Student: The target is a SnoaL-like domain-containing protein from Actinomycetes: MDEKSVTELVGRYIAIWNESDDRARRALLDDVFTPGATYVDPNTAAEGAPAIDRYIAAAQRNFGGMSFTFGEVLTHHDAVHFAWQVGPAGGAPVVGGFDVAWLDGGRIARLYGFFTGC

The starting binder is this nanobody: EVQLLESGGGEVQPGGSLRLSCAASGFTISSYDVHWYRQAPGKQREWVSTISSSGRTRYAESVKGRFTISRDNAKNTLYLQMSSLRAEDTAVYYCARGDLETPFFLVWGQGTLVTVKP

Backbone model:
């Protein structure tokens, strides 16, 4: 995929975290991830769309409204790196990190999240 | 059991001051990022301020210069000194703890009401 297409995919991935409607969020997730995709961060190792969706929904409910943004996207072959920030909806970011992902057929097959602090 | 208990809320005139406290138990407050949030009636919860484990402070733009976050490690207590209070500062104020391994899942207190009279 070219850099523009990868950036658009990352934008759709970030949109999952910003979508609080359960049906809309799941539809975005199914569009962005491969069916057997894995998501890993320090708190979880989730396999498959239902597990990833449940984790994101639980995070959204606890945080009390999230606003994710992303920064520079770096890509080569099927590897993607991007920075992200998150905070309360309408507020300033309070958590930051980066992800590394592996793509398959224009979808995310594996994603590894890293927390870098505030 | 991890607990956060806010106190110090009340009624105040515009331009007045209040100091909020958040007593922490079940963890060492200086080992975590700890936050103040607030929620006005009918609005989403919004971030107010953070003090990181290293002692770095950050503030929402709407409160910069008026609010000061601090902690007393000996008392295991977080503070929010509020001054130059305005009607728009009326809200329930919550303290919250971040977790280095679970950054999307905060531990919340019960809240304390601050009312700035019109």
């Amino acid at each position: 995929m070219d850099e523009k297409s990868v950036t658009e995919l990352v934008g759709r991935y970030i949109a999952i975290w910003n979508e609080s409607d359960d049906r809309a969020r799941r539809a975005l997730l199914d569009d962005v991830f491969t069916p057997g995709a894995t998501y890993v961060d320090p708190n979880t190792a989730a396999e498959g769309a239902p597990a990833i969706d449940r984790y994101i929904a639980a995070a959204q409910r606890n945080f009390g409204g999230m606003s994710f943004t992303f920064g520079e996207v770096l890509t080569h072959h099927d590897a993607v790196h991007f920075a992200w920030q998150v905070g309360p909806a309408g507020g300033a970011p309070v958590v930051g990190g980066f992800d590394v992902a592996w793509l398959d057929g224009g979808r995310i097959a594996r994603l590894y999240g890293f927390f870098t602090g505030c | 059991e991890v607990q956060l208990l806010e106190s110090g809320g009340g009624e105040v005139q515009p331009g007045g001051s209040l100091r909020l406290s958040c007593a922490a138990s079940g963890f060492t407050i200086s080992s975590y990022d700890v936050h103040w949030y607030r929620q006005a009636p009918g609005k989403q919860r919004e971030w107010v301020s953070t003090i990181s484990s290293s002692g770095r402070t950050r503030y929402a733009e709407s409160v910069k210069g008026r609010f000061t976050i601090s902690r007393d490690n000996a008392k295991n207590t977080l503070y929010l000194q509020m001054s130059s209070l305005r009607a728009e500062d009326t809200a329930v104020y919550y303290c919250a703890r971040g977790d280095l391994e679970t950054p999307f899942f905060l531990v919340w207190g019960q809240g304390t009401l601050v009312t700035v009279k019109p």

With residues numbered sequentially along each chain, rather than by an antibody scheme, how does it sit?

Tutor: Every structure here, and every gain or loss, is a computational estimate rather than a measurement. The binder's CDR3 supplies most of the interface. Its F104 reaches among the target's helix residues W17 and A59 and strand residues M66, F68, W84 and V86. Binder residues T102, P103, F105, L106 and W108 make contacts on either side. Elsewhere, the binder's Y37, W47 and R58 meet the target's stretch from P88 to V94.

Student: Taking that as the baseline, what does L106H in CDR3 do?

Tutor: It is predicted to be deleterious. L106 rests against the target's F63 while its backbone hydrogen-bonds to the target's N62. Histidine is more polar and may suit that aromatic neighbour less well, though the variant has no reliable pose to inspect.

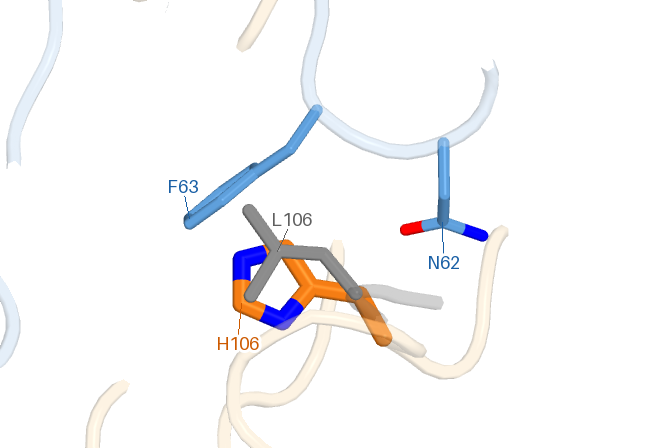
L106H beside target N62 and F63, with the old side chain gray, the new one orange and target residues blue. Only one of the repeated predictions is pictured each time, with dashes for its possible hydrogen bonds; some don't hold up in repeat predictions, and the text doesn't count them.

Student: And L100D, in the same loop?

Tutor: It scores below the baseline. L100 only grazes the target's F115, and the aspartate variant cannot be placed with confidence. A charge near that ring may be unwelcome.

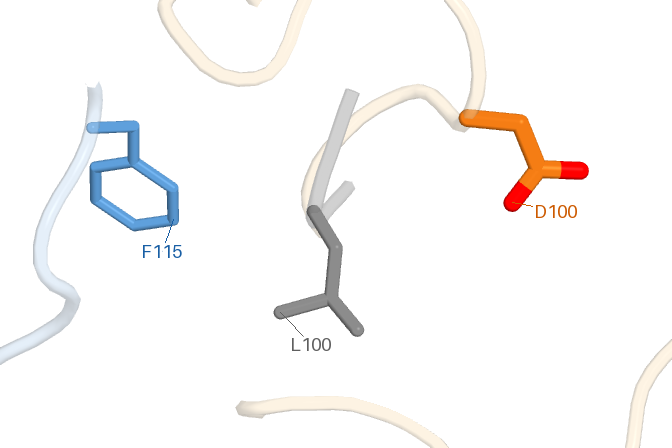
L100D near target F115, with the variant laid onto the baseline's pose.

Student: What about D99V next door?

Tutor: That variant underperforms in silico, and its binding mode is uncertain. D99 has no consistent partner on the target, so contacts don't explain the loss. It might help shape the loop.

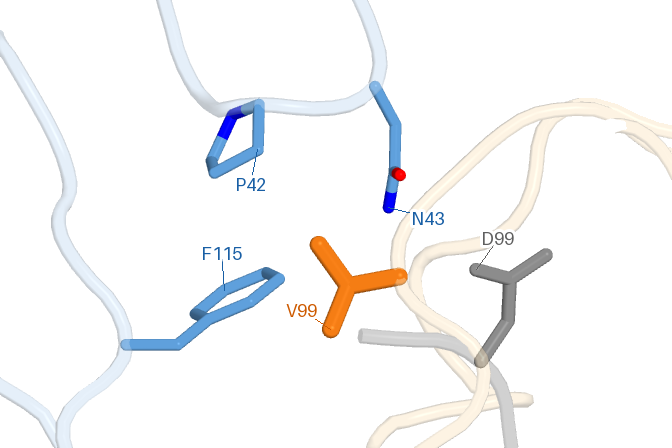
D99V with target P42, N43 and F115.

Student: How does L100P fare?

Tutor: It is expected to be a far stronger binder and becomes the baseline. Proline makes no steady contact itself, but other binder residues shift. Y37 leaves the target's P88 and hydrogen-bonds to the backbone of its F63, W47 meets target G90, and W108 gains a hydrogen bond to target N62. Proline restricts the backbone, so it may hold CDR3 in a favorable shape that neither leucine nor aspartate enforces.

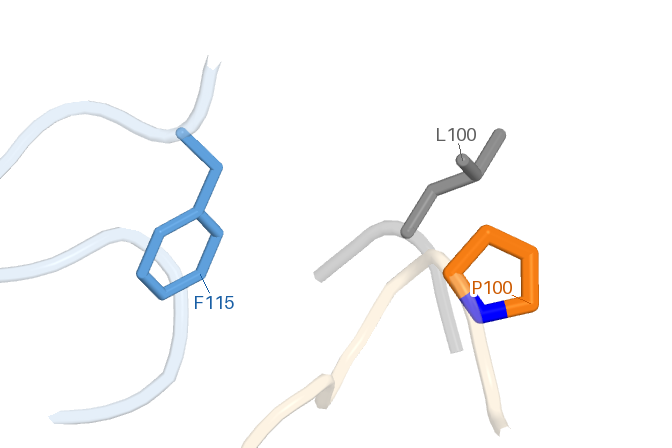
L100P with target F115.

Student: What happens with D33I, in CDR1?

Tutor: It is predicted to be beneficial, and joins L100P in the baseline. Aspartate only brushes the target's V94, whereas isoleucine packs against it. A nonpolar side chain plausibly suits that valine better than a charged one. The gain comes even though the binder's W108 loses a hydrogen bond to target N62.

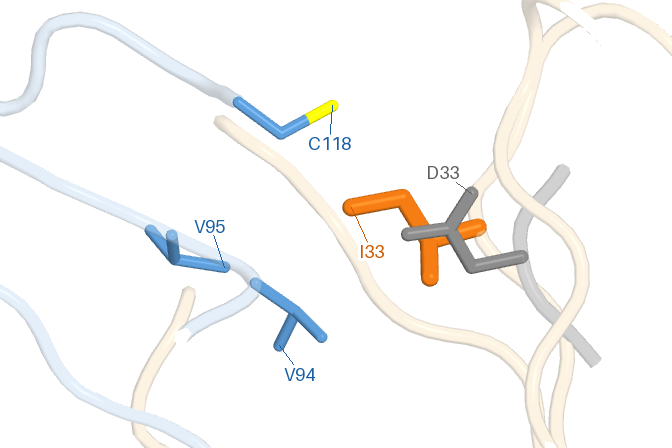
D33I with target V94, V95 and C118.

Student: With I33 in place, what does the reversal P100L do?

Tutor: It gives a poorer predicted binder. In this baseline proline lightly touches the target's F115, while leucine skims V95, F115 and T116, and the binder's F104 picks up target A59. Those extra contacts bring no net benefit, which fits the idea that proline matters through loop shape. P100 stays.

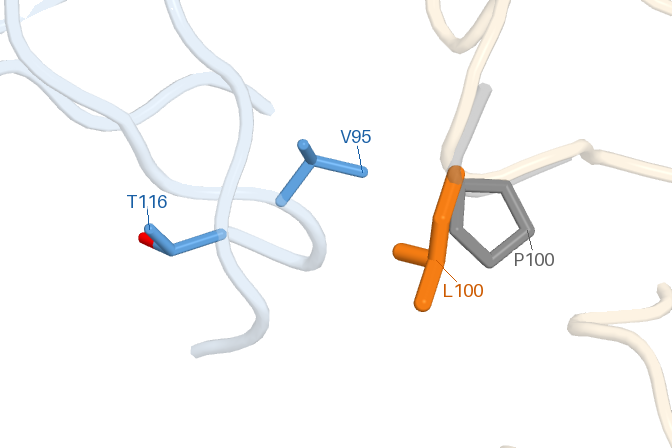
P100L with target V95 and T116.

Student: Further along CDR3, how about F104L?

Tutor: It scores far below the baseline. There, phenylalanine occupies a largely hydrophobic pocket lined by the target's W17, Y55, M66, F68, W84, V86 and F115. Leucine keeps W17, M66 and V86 and adds F63, but loses the aromatic partners Y55, F68, W84 and F115. It is probably too small to fill the space. Elsewhere, the binder's T50 meets target V94, and its W47 parts from target G90.

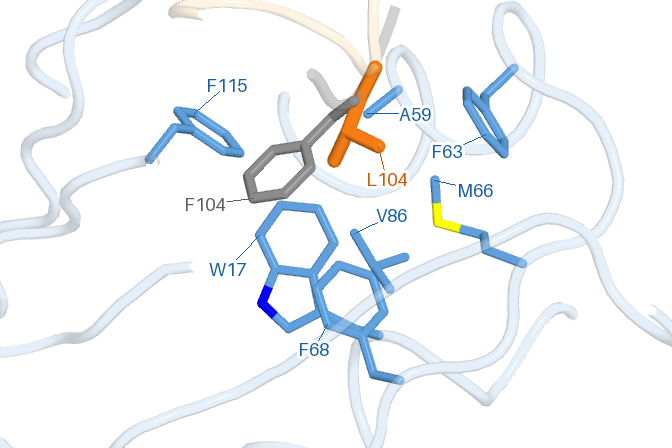
F104L among target W17, A59, F63, M66, F68, V86 and F115.

Student: And F104M?

Tutor: It is expected to be a much weaker binder, and no dependable pose emerges. Methionine is hydrophobic but flexible, and presumably cannot replace a flat, rigid ring among the target's aromatics.

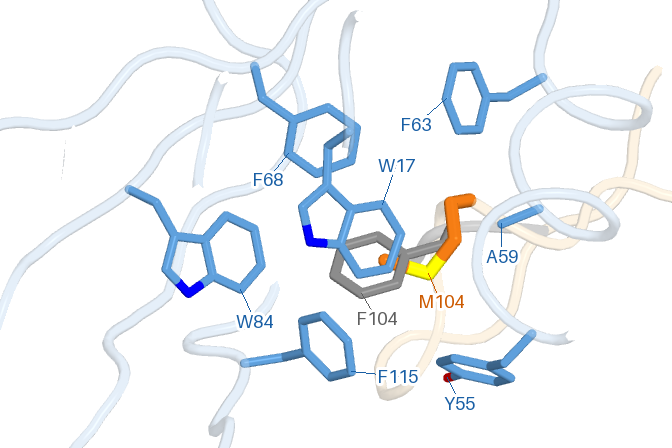
F104M among target W17, Y55, A59, F63, F68, W84 and F115.

Student: What does T102I do?

Tutor: It is predicted to be strongly deleterious. In CDR3, T102 lies against N43, a polar residue in a target loop. Isoleucine adds bulk and removes the hydroxyl. Either could matter, and the variant's placement is too uncertain to tell.

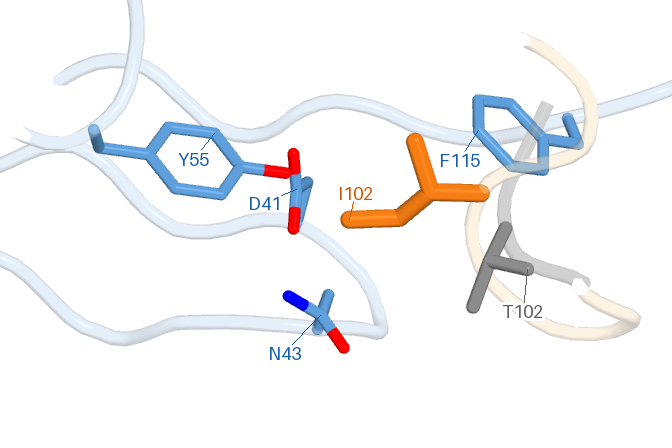
T102I with target D41, N43, Y55 and F115.

Student: How about its neighbour, with P103D?

Tutor: That underperforms badly in silico, with no trustworthy pose. P103 sits on the target's strand residues V95 and F115. Aspartate would bring a charge to this nonpolar patch and loosen the backbone, both plausible costs.

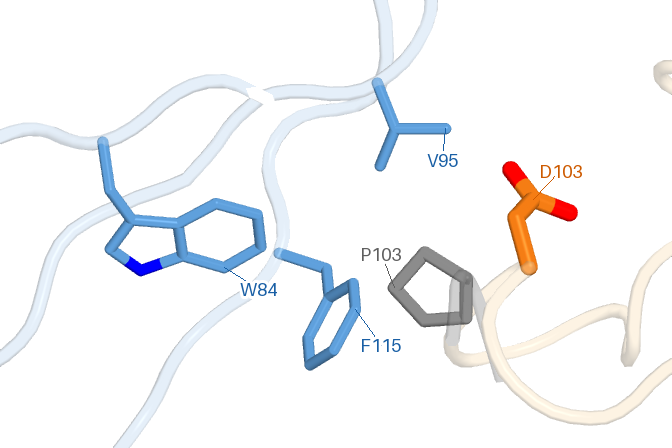
P103D with target W84, V95 and F115.

Student: How does T102V compare with the baseline?

Tutor: It is a far poorer predicted binder. Valine still touches the target's N43, though the binder's F104 loses target Y55. Since valine is about the size of threonine, bulk alone can't account for both variants here. Each lacks the hydroxyl, which suggests that this group matters, although no hydrogen bond from it to the target is evident.

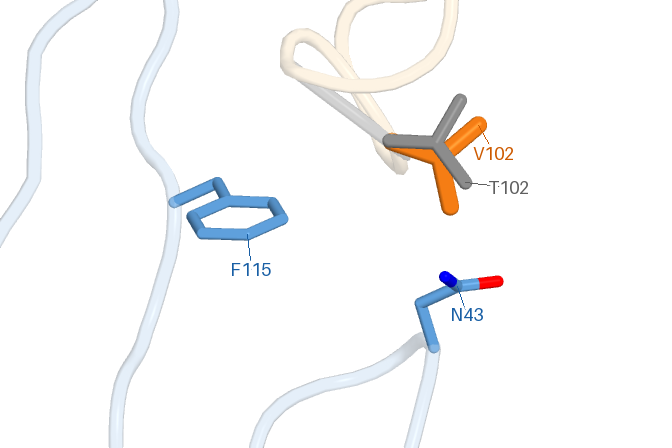
T102V with target N43 and F115.

Student: What about F104W?

Tutor: It scores below the baseline, though by less than leucine or methionine. Tryptophan keeps most of the pocket contacts, adds the target's A59 and F63, and hydrogen-bonds to its Y55. Elsewhere, binder T50 replaces I33 against target V94, binder R58 bonds to the backbone of target P93, and binder W108 stops packing against target N62. The pocket seems to prefer an aromatic ring, but the larger one may nudge the rest of the binder out of position.

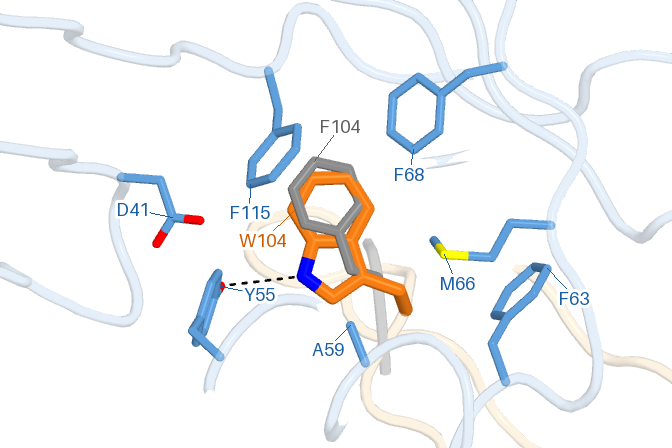
F104W among target D41, Y55, A59, F63, M66, F68 and F115.

Student: And P103E?

Tutor: It is predicted to be highly deleterious, and the complex cannot be modelled reliably. Glutamate reaches further than aspartate but carries the same charge. Both results suggest that the target's V95 and F115 favor proline's nonpolar ring, though neither separates the cost of charge from that of lost rigidity.

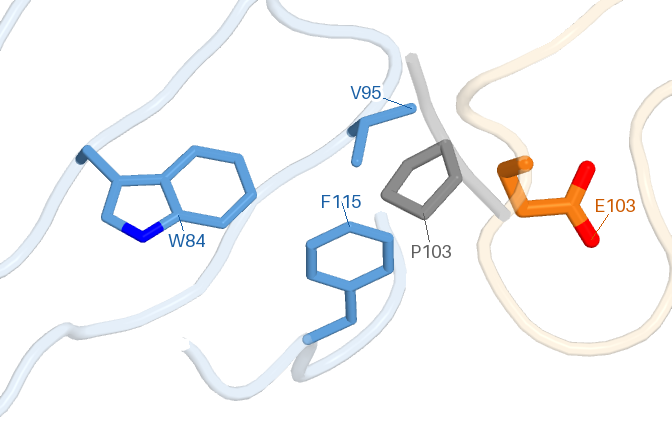
P103E with target W84, V95 and F115.

Student: What comes of L106I?

Tutor: It is expected to be a far weaker binder, with no convincing pose. Isoleucine matches leucine in size but branches closer to the backbone. That may disturb the backbone hydrogen bond to the target's N62 or the fit against its F63.

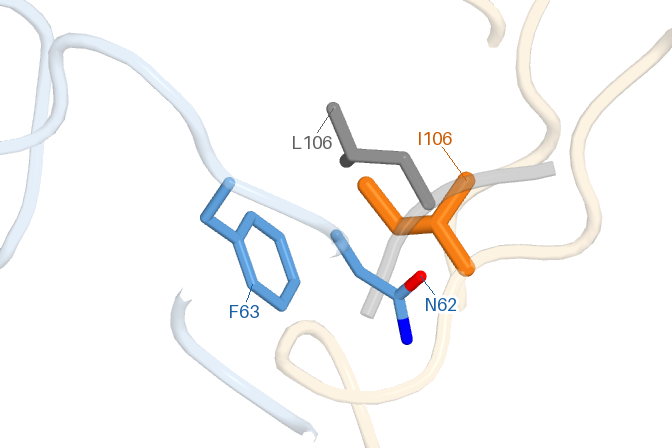
L106I with target N62 and F63.

Student: Over in CDR2, what does S52Y do?

Tutor: It outperforms the baseline in silico and is carried forward. Serine has no lasting contact with the target. Tyrosine hydrogen-bonds to the backbone of target P93 and lies against V94, while the binder's Y37 gains target G64. The longer side chain appears to span a gap, offering both a ring for packing and a polar group.

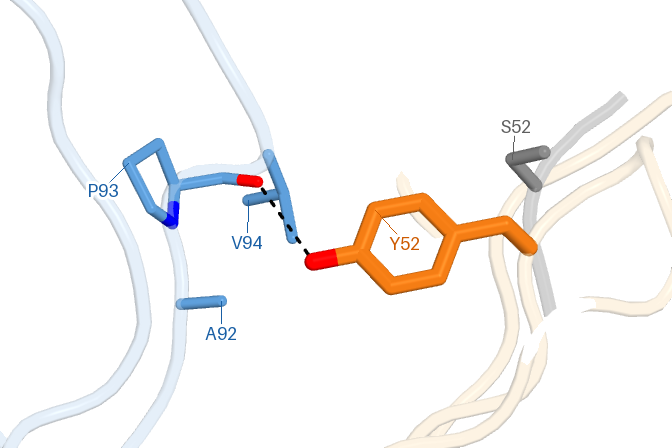
S52Y with target A92, P93 and V94.

Student: And L106F on that baseline?

Tutor: It scores far below it and yields no credible pose. The ring may be too bulky for leucine's place beside the target's N62 and F63. With histidine and isoleucine also losing, the likely requirement is leucine's particular shape, beyond mere hydrophobicity.

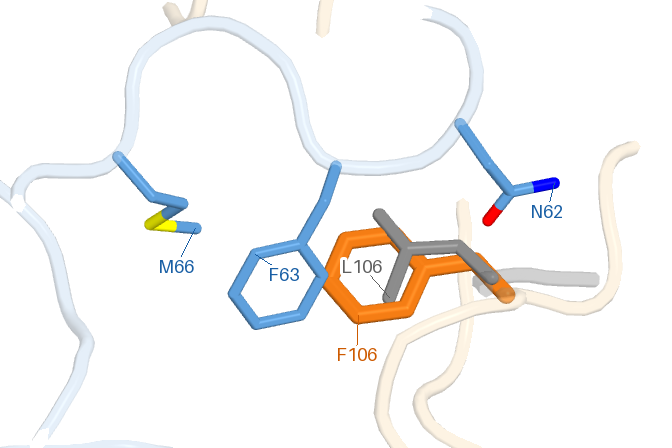
L106F with target N62, F63 and M66.

Student: Which design is best overall?

Tutor: The one carrying D33I+S52Y+L100P, a far better predicted binder than the start: EVQLLESGGGEVQPGGSLRLSCAASGFTISSYIVHWYRQAPGKQREWVSTIYSSGRTRYAESVKGRFTISRDNAKNTLYLQMSSLRAEDTAVYYCARGDPETPFFLVWGQGTLVTVKP

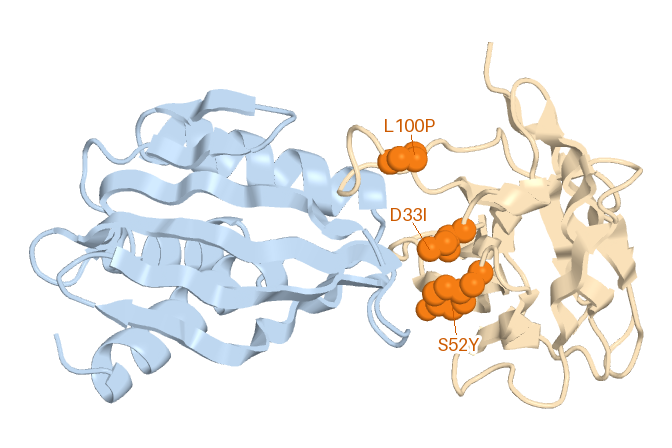
The whole final complex, with the target pale blue, the binder pale orange and the side chains from D33I+S52Y+L100P as orange spheres.

Student: So what does this target want from a binder?

Tutor: The predictions favor a closely fitted CDR3. At its centre, F104 fills the target's aromatic pocket, flanked by a small, hydroxyl-bearing T102 against target N43 and a nonpolar P103 on target V95 and F115. The binder's F105 lies along the helix from Y55 to N62, while its L106 and W108 hydrogen-bond to that N62. F105 and W108 are never varied, so their importance rests on contacts alone. Proline is favored at binder position 100, probably for loop shape.

Outside CDR3, the predictions favor a nonpolar I33 and an aromatic, hydrogen-bonding Y52 around target V94, with the binder's Y37, W47 and R58 supporting the rim. They disfavor acidic residues at binder positions 100 and 103, valine at 99, loss of the hydroxyl at 102, a nonaromatic or larger side chain at 104, and even a seemingly conservative replacement for leucine at 106.